# Side-chain swaps in a minibinder against octanoyltransferase

The target is octanoyltransferase from Pseudomonadota.

Target sequence: MIPDLVWEVADGLTDYPAALARMQELAAAIRAGTEPERIWLVEHPPLYTAGTSADPAELVDPARLPVFEAGRGGRYTYHGPGQRTVYVMLDLAARGRDVRRFVASLEQWLIAALGDFGITAHIIPGKIGVWVDGKRGLAKIGAIGIRVQRWVSFHGISLNVDPELADFEGIIPCGLSDPVTSLRAEGSNATMMQLDAALRRHLPAMLSRLAI

Starting binder sequence: DKKERIIDKFPEEFEKLAREKGIDPDEIDPALFFEIMPERENLSEKEIEEKAKKLIEKSLKKLLEAQQ

Folding the sequences together gives this model.
Amino acid sequence: MIPDLVWEVADGLTDYPAALARMQELAAAIRAGTEPERIWLVEHPPLYTAGTSADPAELVDPARLPVFEAGRGGRYTYHGPGQRTVYVMLDLAARGRDVRRFVASLEQWLIAALGDFGITAHIIPGKIGVWVDGKRGLAKIGAIGIRVQRWVSFHGISLNVDPELADFEGIIPCGLSDPVTSLRAEGSNATMMQLDAALRRHLPAMLSRLAI
Amino acid sequence: DKKERIIDKFPEEFEKLAREKGIDPDEIDPALFFEIMPERENLSEKEIEEKAKKLIEKSLKKLLEAQQ
Repeated sequence: MIPDLVWEVADGLTDYPAALARMQELAAAIRAGTEPERIWLVEHPPLYTAGTSADPAELVDPARLPVFEAGRGGRYTYHGPGQRTVYVMLDLAARGRDVRRFVASLEQWLIAALGDFGITAHIIPGKIGVWVDGKRGLAKIGAIGIRVQRWVSFHGISLNVDPELADFEGIIPCGLSDPVTSLRAEGSNATMMQLDAALRRHLPAMLSRLAI
Repeated sequence: DKKERIIDKFPEEFEKLAREKGIDPDEIDPALFFEIMPERENLSEKEIEEKAKKLIEKSLKKLLEAQQ
């Protein structure tokens, strides 16, 4: 019998090419019925990824950090220490085959987890991600980017606990109106481990939104 | 809202075309059309339709080539 869901937290920093290969293997194995669904929490060394909609002009400082092609939806993003990345491998065929509902469930999951730390986050129509209107003005605190293959999801979300926010400057053209923030920049002392616990606490609600 | 409804019909169109070509609908990445959602406020309804149809054509071509 395959377990219902695996919650896995990586030790230390996770190599991005290895993580991408593993996600692809897990997605195929989940479809084949040989591996359970998995929520995989990692941190990466500092790097940029390019999504399918990435515009090369958005790579403002190409020498700043290594750049990888991700295959997920979206544009450029940053990963690094202090950012919790969560790879979400769920069998959406068993959960309703609804990408819009899946993304909405991820959004609510992040909003609920941030609420445990007194951070009121929200969505903005037309702008993927989770936003706060706080100490840095309107700013993005969490990113969402997914891929779905044979109705198994992979990639997922990230939340900024205490990353080096200046690293986002290498992929955001001068004059962009959508700055980034973090739990630390918004005045929270939440640790990575405390955020992980909050995400775990709110996981049943996230999964229940995918029922039916 | 109106643009979201236009986007929502293309996964069904893609699935129908894929079946006509003998492609398993489960090979389709249903998140392809979600790429248009963030940009929809900057696109006309016609531009959304054109973008979605190009995505269908490109994706169908890649799926047919992968079966050879």

Every structure and outcome here is computed, and none is measured in an experiment.

## Proline 38 to glutamine

Problem: How does this swap in helix 2 affect the starting binder?

Solution: It is predicted to strengthen binding greatly, and becomes the running best. Proline only rests against target Ile128. Glutamine keeps that contact, hydrogen-bonds to target Glu107 and forms backbone hydrogen bonds with target Gly126 and Lys127. Proline cannot donate hydrogen bonds, which may explain the gain.

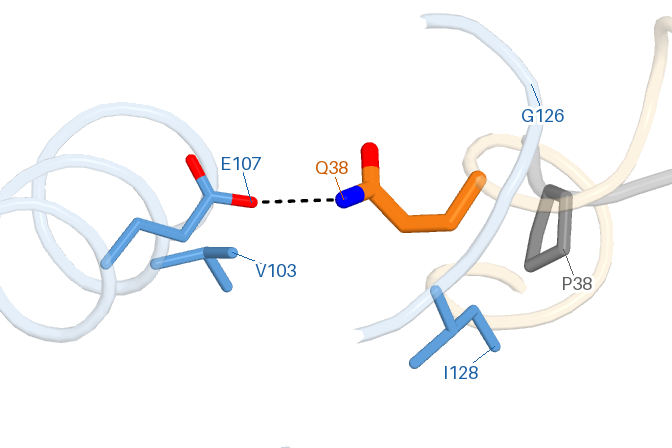
Proline 38 to glutamine near target Glu107, Gly126 and Ile128, with the old side chain gray, the new one orange and target residues blue. Only one of the repeated predictions is pictured each time, with dashes for its possible hydrogen bonds; the description keeps to bonds found in a majority of the models.

## Aspartate 26 to leucine, arginine 40 to lysine, glutamate 41 to proline

Problem: What follows from changing helix 2 and both flanking loops?

Solution: The calculation disfavors this candidate. Leu26 gains packing and a backbone hydrogen bond with target Arg150, but positions 40 and 41 lose touch with target Gly126, and the binder shifts. No single swap can be blamed.

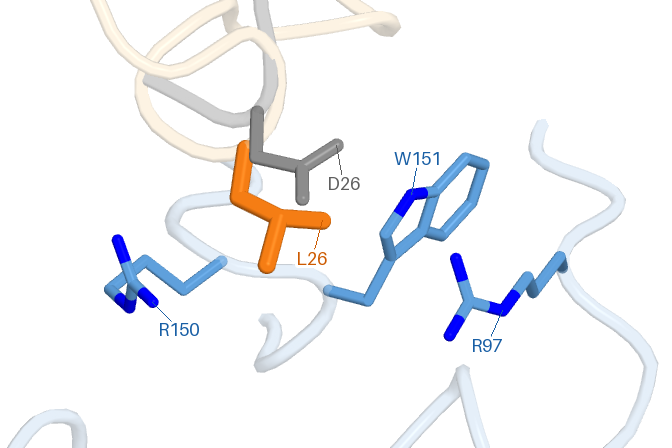
Aspartate 26 to leucine, with target Arg97, Arg150 and Trp151.

## Methionine 37 to isoleucine, glutamate 39 to histidine, leucine 55 to tyrosine

Problem: How do these swaps in helices 2 and 3 fare?

Solution: Together they are predicted to weaken binding. Ile37, like methionine, only grazes target Arg100. His39 gives up a salt bridge to target Arg75, and Tyr55 loses leucine's contact with target Thr52. Either loss could contribute.

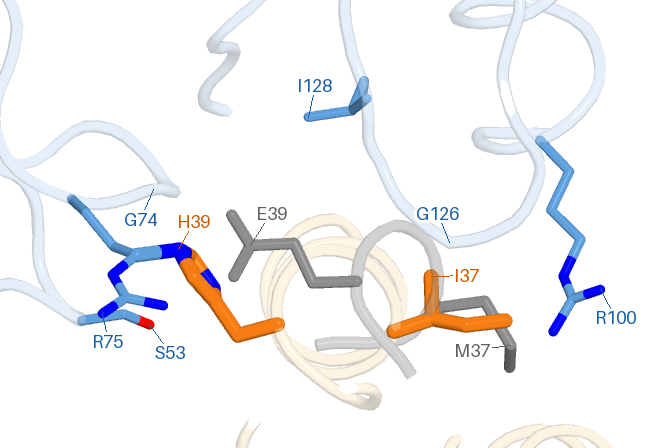
Glutamate 39 to histidine and methionine 37 to isoleucine, near target Arg75 and Arg100.

## Glutamate 41 to glycine

Problem: Does removing this loop side chain matter?

Solution: Predicted binding is about the same, so glutamate stays. A backbone hydrogen bond with target Gly126 replaces packing against it, perhaps an even trade.

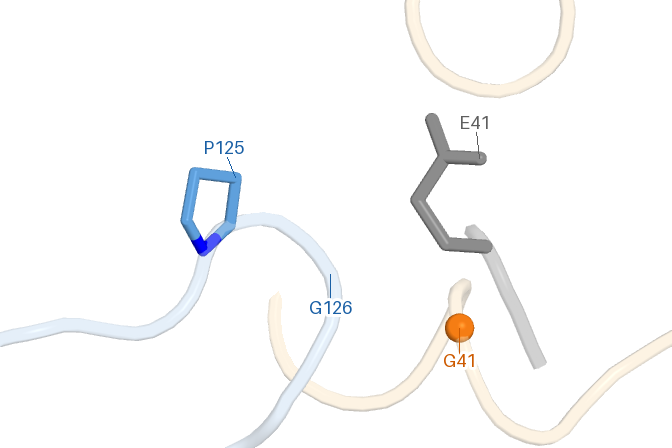
Glutamate 41 to glycine, beside target Pro125 and Gly126.

## Proline 30 to glutamine

Problem: What does a polar side chain do at this loop position?

Solution: The calculation favors it, and Gln30 joins the running best. Proline touches target Val99, Val148 and Trp151. Glutamine keeps the Val148 and Trp151 contacts while hydrogen-bonding to the target backbone at Val148, Arg150 and Trp151, which probably anchors the loop.

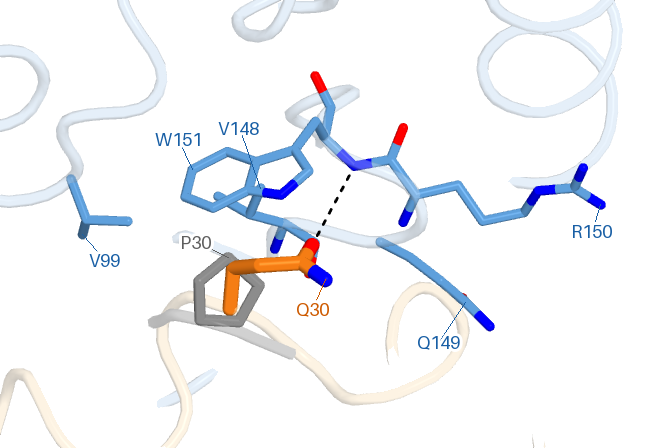
Proline 30 to glutamine, with target Val148, Arg150 and Trp151.

## Phenylalanine 34 to arginine

Problem: Can a charge replace this ring in helix 2?

Solution: The swap is predicted to weaken binding sharply. Phenylalanine lies against target Val99, Arg100 and Val103, whereas the arginine candidate cannot be placed reliably. A positive charge probably suits neither the nonpolar valines nor the neighboring arginine.

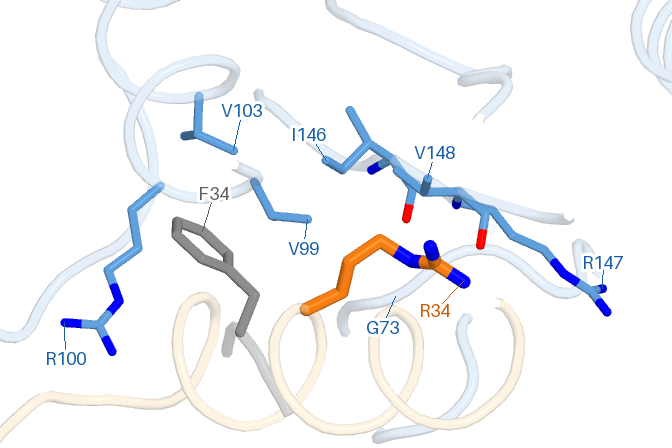
Phenylalanine 34 to arginine, overlaid on the earlier design's pose near target Val99, Arg100 and Val103.

## Aspartate 29 to lysine

Problem: What happens when this loop charge is reversed?

Solution: The candidate is strongly disfavored by the calculation. Aspartate sits against target Arg147 and hydrogen-bonds to the backbone of target Val148. With lysine, no dependable arrangement emerges, so repulsion from Arg147 is only an inference.

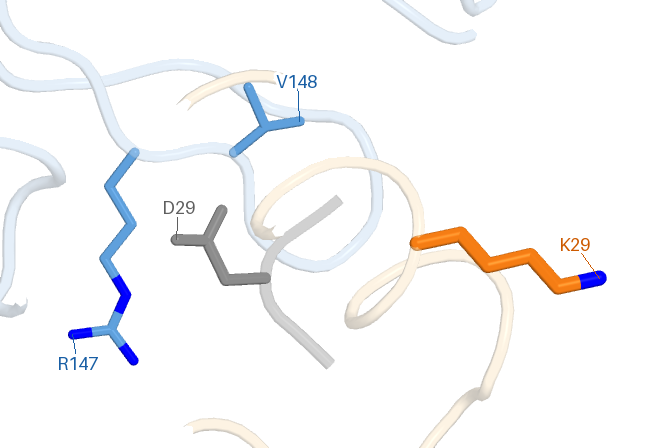
Aspartate 29 to lysine, overlaid on the earlier design's pose beside target Arg147 and Val148.

## Glutamate 35 to alanine

Problem: What is the effect of shortening this side chain in helix 2?

Solution: Much weaker binding is predicted. Glutamate hydrogen-bonds to target Ser53 and the backbone of target Gly74, and touches target Ile128. Alanine's methyl group cannot make those bonds, a likely cause, although this candidate's placement is uncertain.

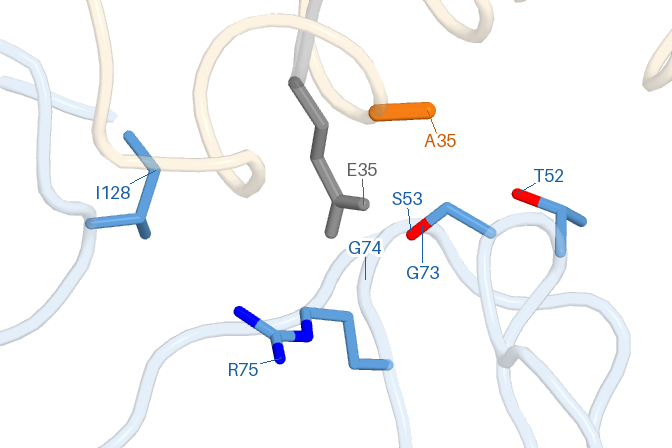
Glutamate 35 to alanine, with target Ser53, Gly74 and Ile128.

## Methionine 37 to tryptophan

Problem: How does a large aromatic residue fare here in helix 2?

Solution: It is predicted to strengthen binding and is carried forward. Both residues lie against target Arg100, while binder Glu35 and Gln38 lose their packing with target Ile128, so the contacts alone do not explain the gain. A broad ring may be a better partner for arginine's flat, charged group.

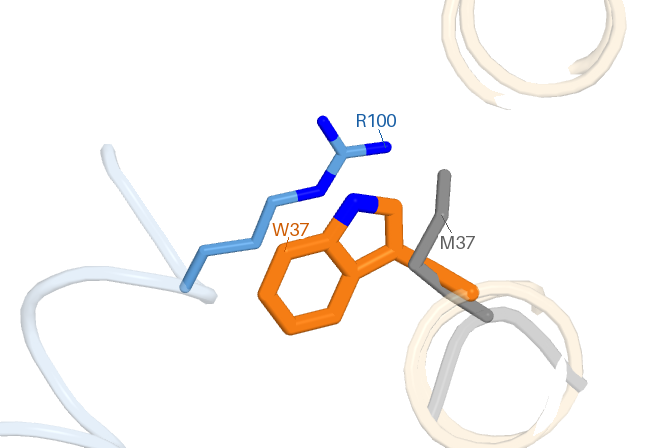
Methionine 37 to tryptophan, beside target Arg100.

## Glutamate 65 to lysine

Problem: What does this charge reversal in helix 3 do?

Solution: The calculation is essentially indifferent, and the swap is not kept. Neither residue makes lasting contact with the target.

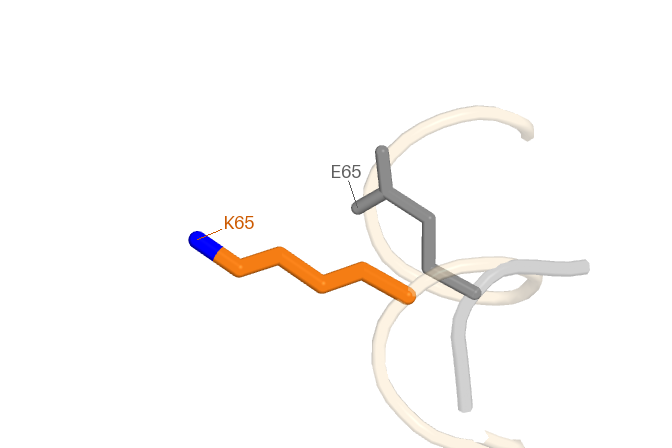
Glutamate 65 to lysine, with no target residue near enough to draw.

## Glutamate 39 to proline

Problem: How does the running best respond to this swap in helix 2?

Solution: Predicted binding weakens greatly. Either residue merely brushes target Gly126, but binder Phe34 loses contact with target Val99 and Arg100. Proline may distort the helix, with effects beyond its own position.

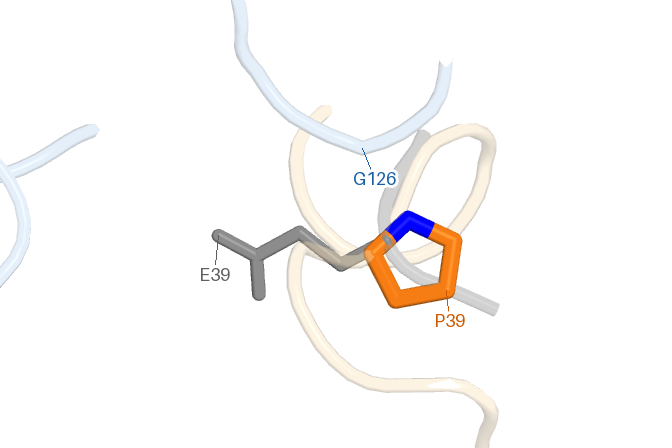
Glutamate 39 to proline, near target Gly126.

## Alanine 31 to methionine

Problem: What comes of a longer nonpolar side chain in this loop?

Solution: The calculation strongly disfavors it. Methionine keeps alanine's contacts with target Val99, Ile146 and Val148 and adds Arg147, but binder Phe34 parts from Val99. The extra bulk may crowd a snug site.

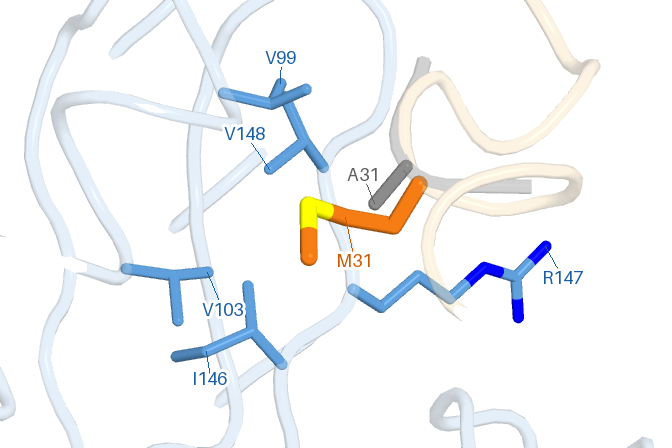
Alanine 31 to methionine, with target Val99, Ile146, Arg147 and Val148.

## Glutamate 35 to leucine

Problem: Can a nonpolar residue of similar size stand in here?

Solution: Leucine is predicted to weaken binding severely, and leaves the binder's position unresolved. Like alanine, it cannot reproduce glutamate's hydrogen bonds to target Ser53 and Gly74, suggesting that bulk alone is insufficient.

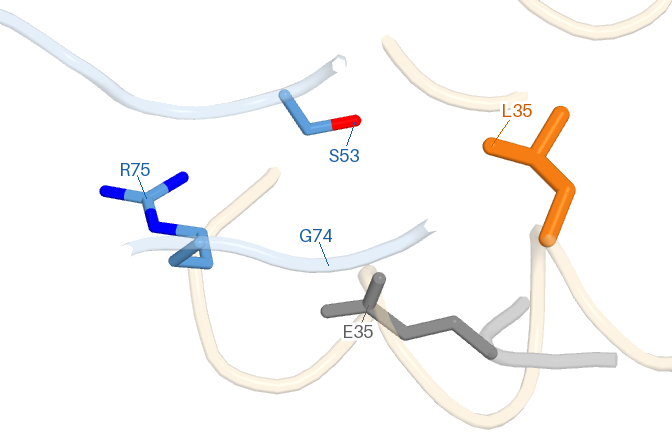
Glutamate 35 to leucine, with target Ser53, Gly74 and Arg75.

## Aspartate 26 to asparagine, phenylalanine 34 to leucine, glutamine 38 to aspartate

Problem: What is the net effect of these loop and helix 2 swaps?

Solution: Predicted binding hardly changes, and the running best stands. Asn26 preserves the contacts with target Arg150. Leu34 still meets target Val99 and Val103, trading Arg100 and Ile128 for Ile146. Asp38 bonds to the target backbone at Gly126 instead of Lys127 and touches Ile128. Gains and losses could be cancelling.

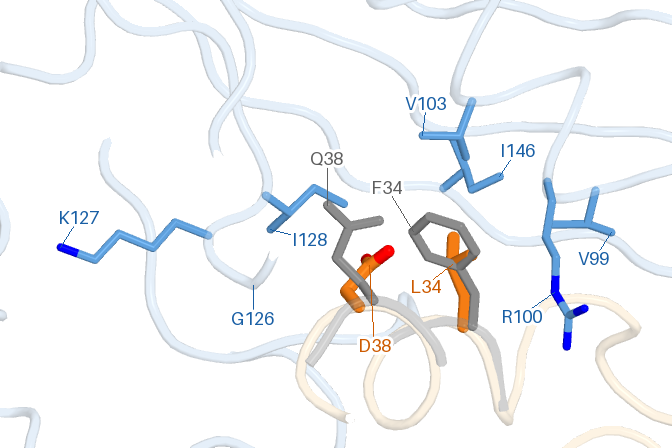
Phenylalanine 34 to leucine and glutamine 38 to aspartate, with target Val99, Val103, Gly126 and Ile128.

## Glutamine 30 to tyrosine, tryptophan 37 to glutamine, glutamate 39 to arginine

Problem: How does a ring in the loop fare alongside these helix 2 swaps?

Solution: The combination is heavily disfavored by the calculation, which finds no trustworthy arrangement. Losing Gln30's side-chain bonds to the target backbone, or Trp37's ring against target Arg100, could matter, as could the charge reversal at 39. Their effects cannot be separated.

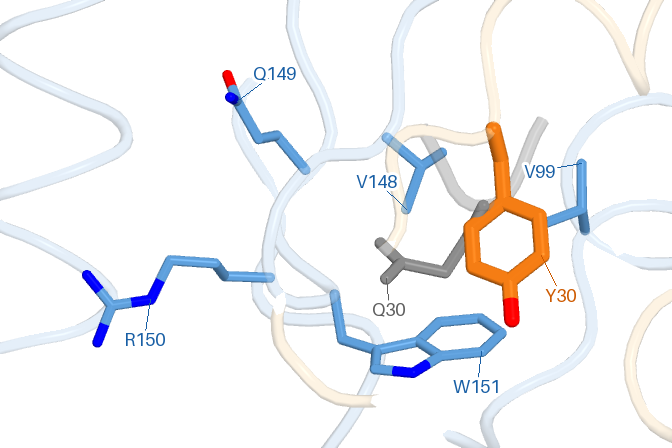
Glutamine 30 to tyrosine, with target Val148, Arg150 and Trp151.

## Aspartate 26 to glutamate, glutamate 27 to aspartate, phenylalanine 34 to tryptophan

Problem: What if the loop acids trade places and the ring at 34 grows?

Solution: Stronger binding is predicted, and all three swaps enter the running best. Glu26 keeps the backbone bond with target Arg150, while Asp27 exchanges a hydrogen bond to target Gln149 for a salt bridge with Arg150. Trp34 retains target Val103 and Ile128, leaves Val99 and Arg100, and reaches Ile144 and Ile146. It may fill this nonpolar patch better, but the credit belongs to the set.

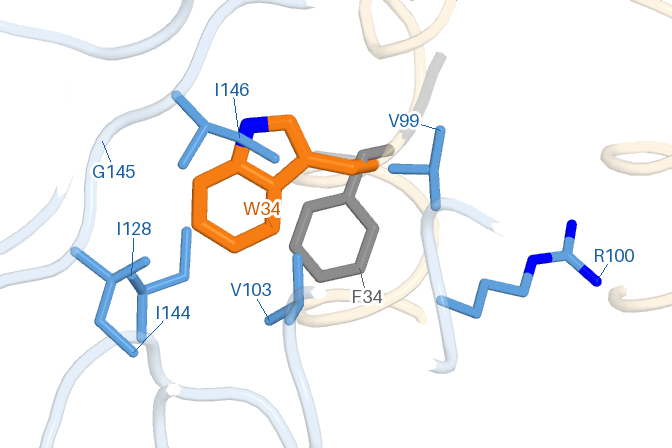
Phenylalanine 34 to tryptophan, with target Val103, Ile128, Ile144 and Ile146.

## Alanine 31 to threonine, glutamate 39 to arginine, glutamate 41 to alanine

Problem: How do these swaps in and around helix 2 compare with the running best?

Solution: They are predicted to weaken binding. Thr31 gains a hydrogen bond to the backbone of target Val148 as binder Asp29 loses its own. Arg39 still touches target Ile128 but brings positive charge near target Arg75, and Ala41 keeps the contact with target Pro125. Repulsion or a disturbed loop may be responsible.

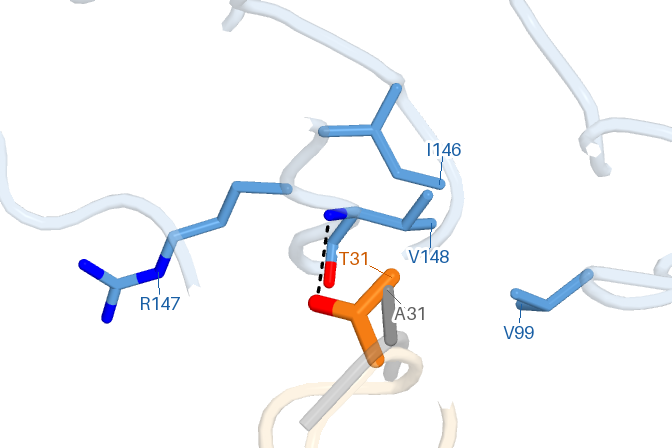
Alanine 31 to threonine, with target Val99, Ile146, Arg147 and Val148.

## What this target wants from a binder

The overall best design carries Glu26, Asp27, Gln30, Trp34, Trp37 and Gln38. Its interface is confidently modelled, and it is predicted to bind far more strongly than the start.

Final binder sequence: DKKERIIDKFPEEFEKLAREKGIDPEDIDQALFWEIWQERENLSEKEIEEKAKKLIEKSLKKLLEAQQ

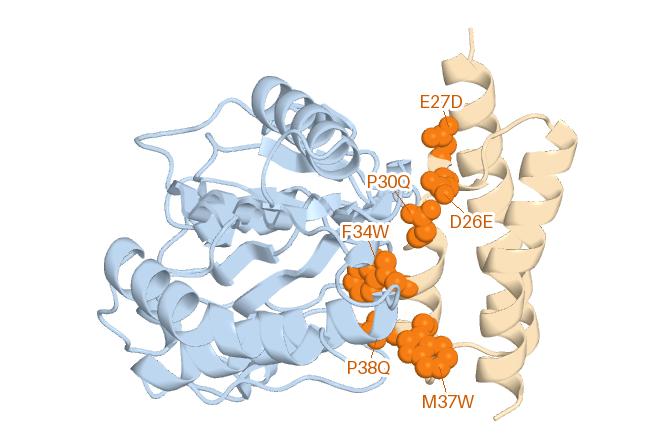
The final complex, with the target pale blue, the binder pale orange and side chains that differ from the start as orange spheres.

The predictions favor an interface carried by helix 2 and the loop before it. In the loop, they favor acidic residues near target Arg147 and Arg150, glutamine at 30 to bond with the target backbone, and a small alanine at 31. In the helix, they favor a nonpolar residue at 34, hydrogen-bonding glutamate at 35, tryptophan at 37 against target Arg100, and a polar residue such as glutamine at 38.

They disfavor positive charge at 29 and 34, extra bulk at 31, nonpolar replacements at 35, and proline at 30, 38 or 39. Arginine at 39 also looks unfavorable, although it appears only alongside other swaps.